Scientist: The target is a thioredoxin domain-containing protein from Chloroflexota: MDPVITPGDTAPDFSLSDLAGETHHLADERGHVVVLNFWSVVCPWSLRADEDLAELSHEWQPRLTYWLIASNADETIDALRSAAAERSLGVVLRDEEQRLADRYGVITTPQFFVIDAHGLVRYSGALDDVTFRNRTPSRAYLAEAVKSVLEGRPPDPATTPAYGCSLVRFTPVENQFSG

The starting design is a 71-residue minibinder: SKEQRQKLLEENYAMLQEDLAEAQKELKQALRDDKQLGGKNKKQKALIKSYKQAIKMFKSSIKIVKEEMKQ

The two are predicted to dock like this:
Amino acid sequence: MDPVITPGDTAPDFSLSDLAGETHHLADERGHVVVLNFWSVVCPWSLRADEDLAELSHEWQPRLTYWLIASNADETIDALRSAAAERSLGVVLRDEEQRLADRYGVITTPQFFVIDAHGLVRYSGALDDVTFRNRTPSRAYLAEAVKSVLEGRPPDPATTPAYGCSLVRFTPVENQFSG
Amino acid sequence: SKEQRQKLLEENYAMLQEDLAEAQKELKQALRDDKQLGGKNKKQKALIKSYKQAIKMFKSSIKIVKEEMKQ
């Protein structure tokens, strides 16, 4: 059974390579807040998040670590590198075979996690309350959650529904053979 | 749990269908507006392009979610 990540859970540990081949370990980030952005090159909702976070994510440094997680099976490393350069993105980690996305229960990009300095998940969800059908923002969920965690307070809300595009994965077609 | 994942997929599917329907309505209106503007307004052309891209992504996401719900 795939786990459901809830606030207060230990963040599933990982080691993933970035686009330059450098390996990053979540466990090395103890003592710092970590923001994960399960992200897509082509999803317009990820693009909007990249644009909205361009200044804020720069201001977060060096107080916290911000990693984009590329989990879509149909995005090539060249596409990832081009998008990262074009959008001046920081560290993009490759989640080949969607193993991290599965462990975090991610089905939608973008989806954000805020992990505190002790390695506990404190927020999971959307950037804000904007959707295609609700275009007027009233809550900046991710920014509020990051501020709360940096100040040692629980985010409110601690979870929100992720909004975006379906994550593309390599899924065995077991029911077609069994069925 | 499988039940929690299935519920999440079903909720996502319903939301995507509503968004697709809204995007199709908005594209239809944007195309009418473009025709009234003579088809030369760059801002209107960019808007039409953005709605077409959104519809493509909603359709792709719906296909993925439908396949995942079979598991």
């Amino acid at each position: 059974m795939d786990p459901v990540i809830t606030p207060g859970d230990t963040a599933p540990d990982f080691s993933l390579s970035d686009l330059a081949g450098e390996t990053h370990h979540l466990a090395d980030e103890r003592g710092h807040v970590v923001v994960l952005n399960f992200w897509s090159v082509v999803c317009p909702w990820s693009l909007r998040a990249d644009e909205d976070l361009a200044e804020l994510s720069h201001e977060w440094q060096p107080r916290l670590t911000y990693w984009l997680i590329a989990s879509n099976a149909d995005e090539t490393i060249d596409a990832l590198r081009s998008a990262a350069a074009e959008r001046s993105l920081g560290v993009v980690l490759r989640d080949e075979e969607q193993r991290l996305a599965d462990r975090y229960g991610v089905i939608t990009t973008p989806q954000f996690f805020v992990i505190d300095a002790h390695g506990l998940v404190r927020y999971s969800g959307a950037l804000d309350d904007v959707t295609f059908r609700n275009r007027t923002p009233s809550r900046a969920y991710l920014a509020e959650a990051v501020k709360s965690v940096l100040e040692g307070r629980p985010p409110d809300p601690a979870t929100t529904p992720a909004y975006g595009c379906s994550l593309v994965r390599f899924t065995p077609v077991e029911n077609q053979f069994s069925g | 749990s499988k039940e929690q994942r299935q519920k999440l997929l079903e909720e996502n599917y319903a939301m995507l269908q509503e968004d697709l329907a809204e995007a199709q309505k908005e594209l239809k209106q944007a195309l009418r507006d473009d025709k009234q503007l003579g088809g030369k307004n760059k801002k209107q052309k960019a808007l039409i392009k953005s709605y077409k891209q959104a519809i493509k992504m909603f359709k792709s996401s719906i296909k993925i979610v439908k396949e995942e719900m079979k598991q």

Where do they meet?

Colleague: Two binder helices lie mostly against target loops, around V4, I107, F132 and R133, and Y163 to R169. Nothing here has been made or tested; structures and binding effects alike are predictions. Each step builds on the best design so far, the template.

Scientist: Take E11D+N12H+S61N. On helix 1, E11 has no stable contact and N12 grazes target I107 and T108; on helix 2, S61 hydrogen-bonds with target S166. Would binding be unaffected?

Colleague: No, predicted binding rises, and this becomes the template. H12 rests against target T108 and S166, hydrogen-bonding to the latter. N61 keeps serine's hydrogen bonds and also reaches target C165, while D11 has no steady partner. The larger side chains at 12 and 61 may fit better, but no swap can be credited alone.

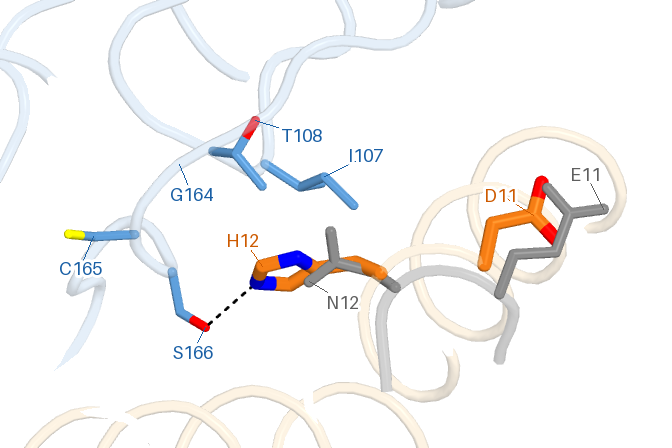
N12H and E11D with target I107, T108 and S166; old side chains are gray, new ones orange and target residues blue. These views use one predicted model apiece and draw its polar contacts as dashes; some don't hold up in repeat predictions, and the text doesn't count them.

Scientist: F58, on helix 2, lies against target F132. Is F58L beneficial, detrimental or neutral?

Colleague: Strongly detrimental in the prediction, so F58 stays. No reliable binding arrangement emerges. Leucine is hydrophobic too, but probably cannot replace the broad contact between aromatic rings.

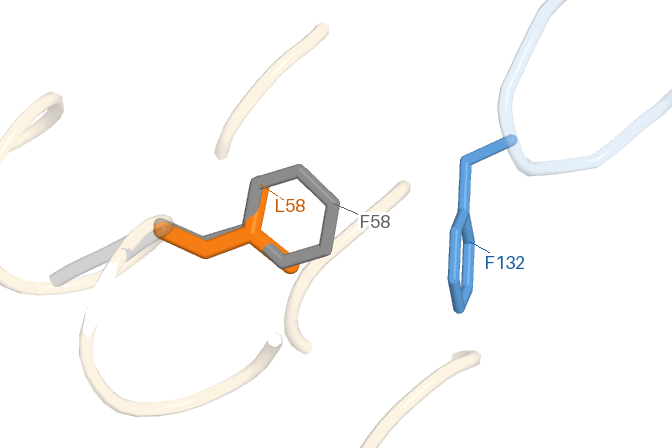
F58L, drawn on the template's pose beside target F132.

Scientist: M15, on helix 1, touches target Y163. Does the M15E variant bind more tightly than the template?

Colleague: Yes, it is predicted to, and it becomes the template. E15 still touches Y163 and adds a salt bridge to target R133. Binder D19 also gains a salt bridge to R133, and binder S1 a backbone hydrogen bond to target D2. Extra negative charge beside the arginine is the likely benefit.

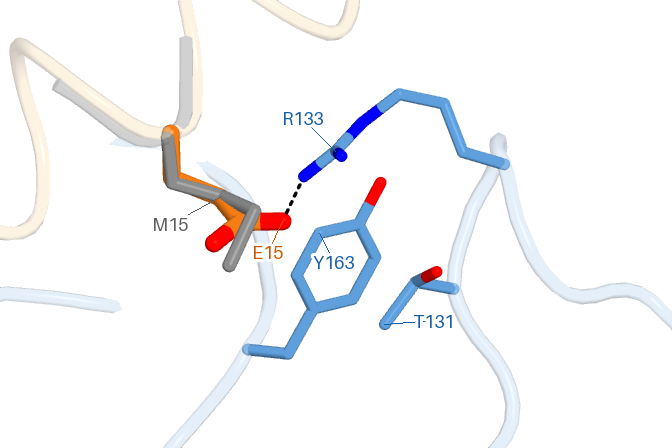
M15E with target T131, R133 and Y163.

Scientist: N61 sits against target C165 and hydrogen-bonds with S166, backbone included. Would N61M leave binding unaffected?

Colleague: No, computed binding drops sharply, with no dependable placement, so N61 remains. Methionine lacks the amide that presumably secures this spot through hydrogen bonds.

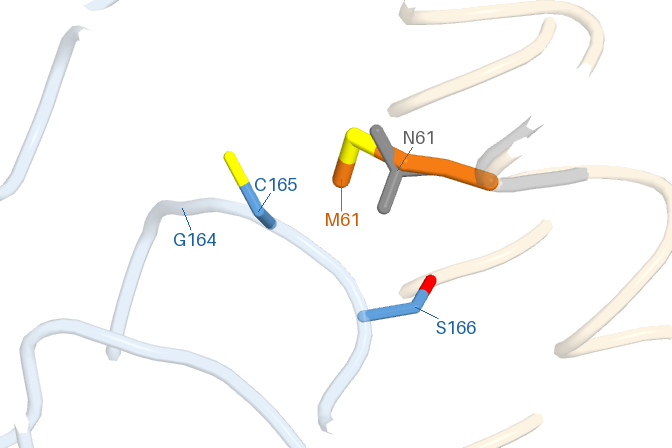
N61M on the template's pose, with target G164, C165 and S166.

Scientist: D19, on helix 1, touches target F132, pairs with R133 and hydrogen-bonds to Y163. Which label fits D19Q?

Colleague: Detrimental, by a large predicted margin, and the template stands. The binder's position becomes uncertain. Glutamine is longer and uncharged, so it probably loses the salt bridge and strains the hydrogen bond.

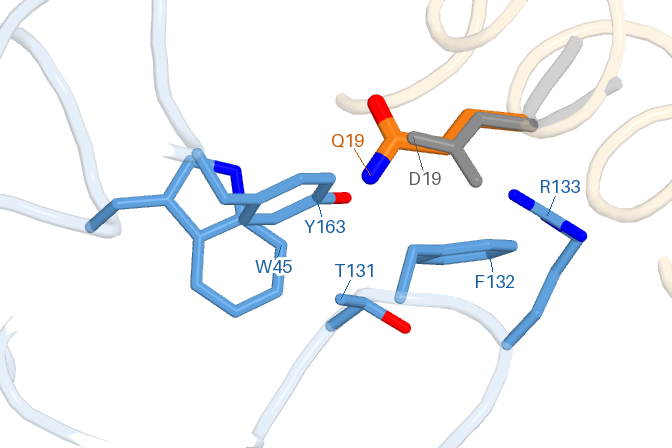
D19Q on the template's pose, with target F132, R133 and Y163.

Scientist: S1, at the binder's tip, bonds to target D2; H12 meets target T108 and S166, and E15 meets R133 and Y163. Does S1N+H12I+E15A bind more tightly?

Colleague: No, it is modelled as binding far less tightly and is dropped. No trustworthy complex emerges. Losing histidine's hydrogen bond and glutamate's charge could both matter, but their shares cannot be separated.

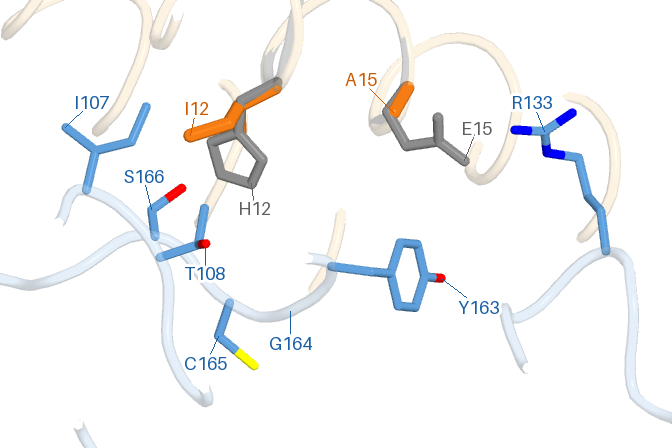
H12I and E15A on the template's pose, with target T108, R133, Y163 and S166.

Scientist: H12I+F58L+N61D changes residues that hydrogen-bond to target S166, along with the ring against target F132. Is it true that binding would be unaffected?

Colleague: No, expected binding falls steeply, leaving no clear pose, and the template is kept. F58L already does comparable harm alone, so this says little about isoleucine at 12 or aspartate at 61.

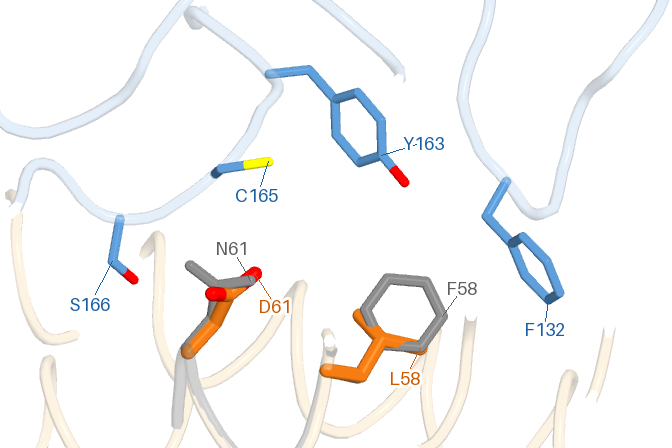
N61D and F58L on the template's pose, with target F132, C165 and S166.

Scientist: A23, on helix 1, also touches target F132. How would you label A23V?

Colleague: Detrimental, with a plain predicted loss, so alanine stays. V23 still touches F132, but binder Y51 no longer does. Binder D19 stops resting against target Y163, and S1 loses its bond to target D2. The branched valine may crowd the ring and nudge the helices.

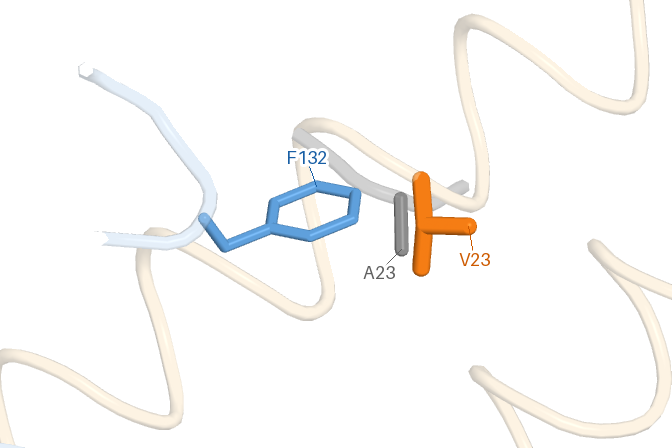
A23V beside target F132.

Scientist: S1 bonds to target D2, Q4 on helix 1 touches target V4, and D19 engages target F132, R133 and Y163. Does S1N+Q4E+D19M tighten binding?

Colleague: No, predicted binding is much weaker, and the template holds. The binder cannot be placed reliably. Losing aspartate's charge would fit the D19Q result, though the other swaps may contribute.

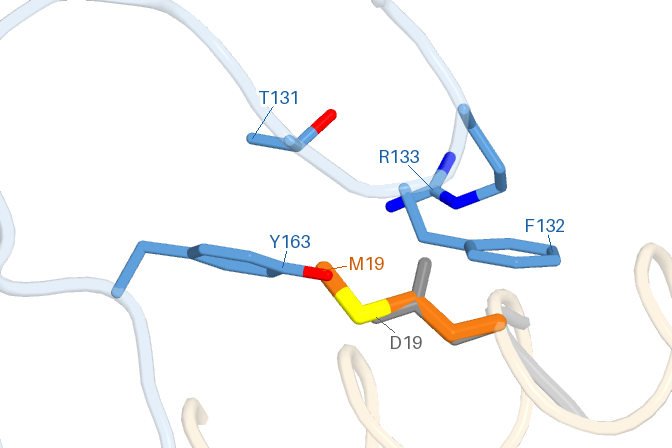
D19M on the template's pose, with target F132, R133 and Y163.

Scientist: E15 and E18, on helix 1, form salt bridges with target R133, while V65, on helix 2, only brushes target S166. Would E15Y+E18Y+V65T leave binding unchanged?

Colleague: No, it drops heavily in the prediction, and nothing carries forward. The new contacts are uncertain. Bulky, neutral tyrosines probably suit the arginine less well than carboxylates do, although V65T's effect is unknown.

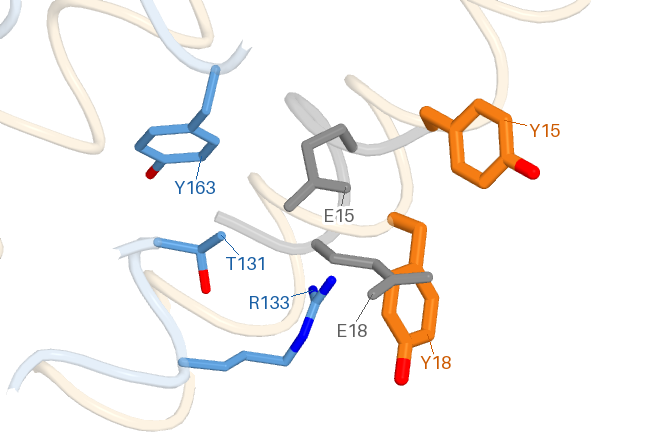
E15Y and E18Y with target T131, R133 and Y163.

Scientist: S1N+F58L+N61Q alters partners of target D2, F132 and S166, respectively. Beneficial, detrimental or neutral?

Colleague: Severely detrimental, as computed, with no settled arrangement, so the template stays. Glutamine keeps the amide but may overreach with its extra carbon. Still, F58L could explain the loss by itself.

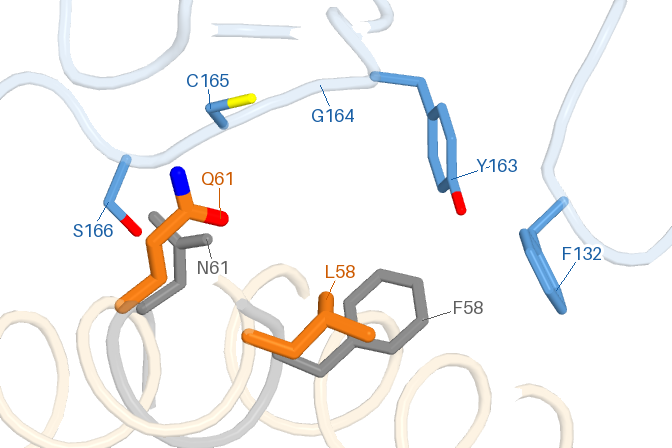
N61Q and F58L with target F132, C165 and S166.

Scientist: S1 bonds to target D2, D19 pairs with target R133, and E68, on helix 2, pairs with target R169. Does S1A+D19E+E68A bind more tightly?

Colleague: No, far less tightly by prediction, and it is set aside. Its pose is unresolved. Glutamate at 19 keeps the charge but may be too long, and alanine at 68 cannot form a salt bridge; neither explanation is isolated.

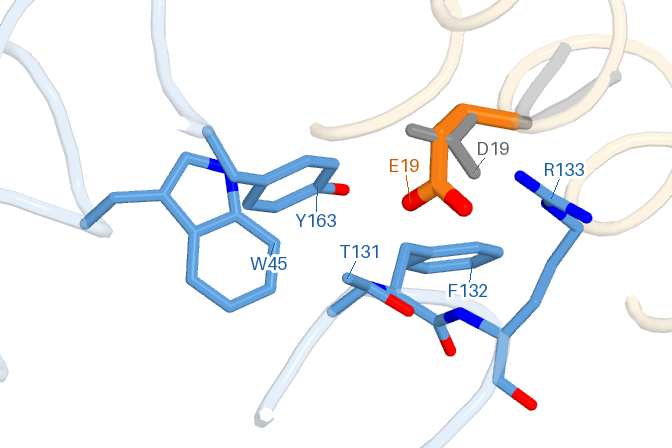
D19E on the template's pose, with target F132, R133 and Y163.

Scientist: On helix 1, L9 touches target I107 and E22 touches target F132 and R133; E68 has its salt bridge to target R169. Would binding be unaffected by L9K+E22A+E68K?

Colleague: No, modelled binding falls a long way, without a credible pose, and the template is unchanged. Plausibly K9 spoils a hydrophobic contact, A22 covers less surface and K68 repels the arginine, but any of these might dominate.

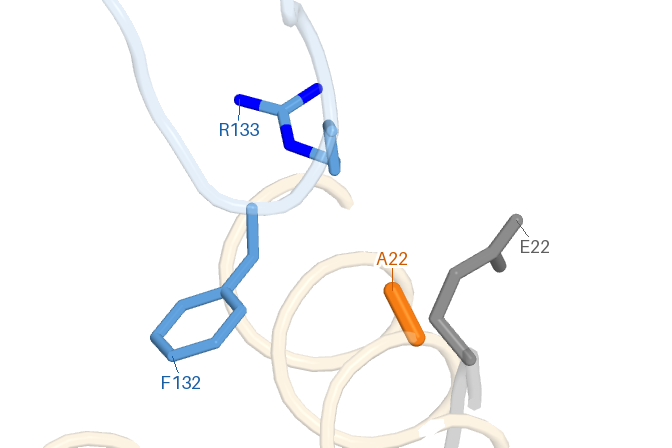
E22A with target F132 and R133.

Scientist: Q4 rests against target V4. Which label goes with Q4R?

Colleague: Neutral. Predicted binding is about the same, so Q4 stays. R4 keeps the V4 contact, touches target D2 and forms a backbone hydrogen bond with it. The contacts don't explain why that brings no gain.

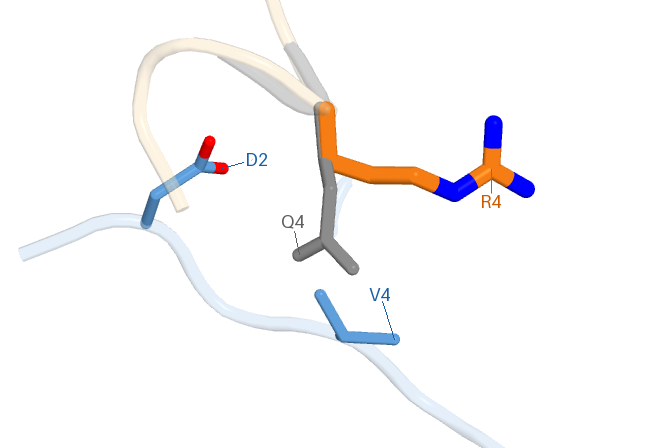
Q4R with target D2 and V4.

Scientist: Q4 meets target V4, E22 meets target F132 and R133, and N61 meets target C165 and S166. Does Q4Y+E22N+N61Y bind more tightly than the template?

Colleague: No, it is expected to bind much less tightly and is not kept. The binder shifts. Y4 touches target P3 and V4, N22 retains only R133, and Y61 keeps the C165 contact but only a backbone hydrogen bond with S166. Binder S1 loses its bond to target D2, while H12 and E18 no longer nestle against target S166 and R133, respectively. Tyrosine's bulk at 61 may drive the shift, though all three swaps could contribute.

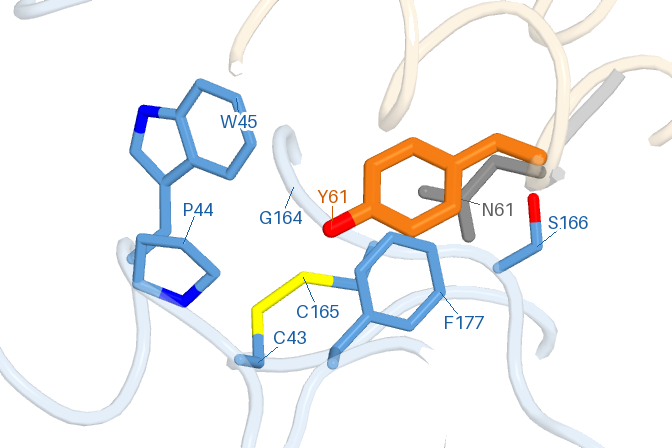
N61Y with target P44, W45, C165 and S166.

Scientist: Which design is best overall?

Colleague: The one carrying E11D+N12H+M15E+S61N, with a confidently modelled interface and far better predicted binding than the start: SKEQRQKLLEDHYAELQEDLAEAQKELKQALRDDKQLGGKNKKQKALIKSYKQAIKMFKSNIKIVKEEMKQ

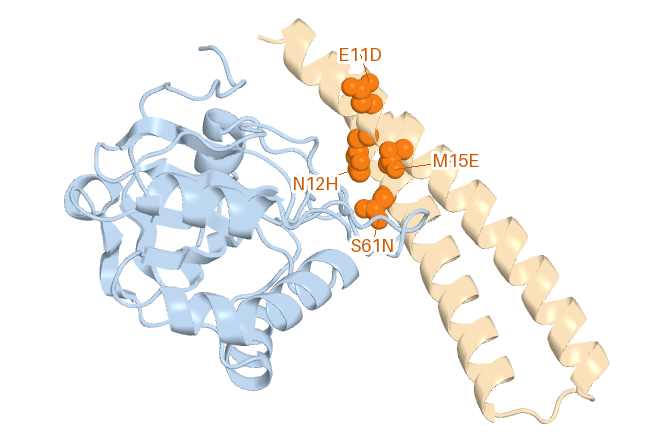
The whole final complex, with the target pale blue, the binder pale orange and side chains that differ from the start as orange spheres.

Scientist: What does this target want from a binder?

Colleague: The predictions favor acidic side chains at binder 15, 18 and 19 around target R133, with single swaps supporting E15 and D19. Around target F132, they favor an aromatic ring at 58 and a small residue at 23. At target S166, they favor hydrogen-bonding partners, H12 and N61, although those arrive together. Binder L8 and L9 against target I107, and E68 against target R169, complete the interface on less direct evidence, while position 4 tolerates arginine.

The predictions argue against leucine at 58, valine at 23, glutamine at 19 and methionine at 61. Combined swaps also suggest avoiding bulk at 61 and the removal of acids that face the target's arginines.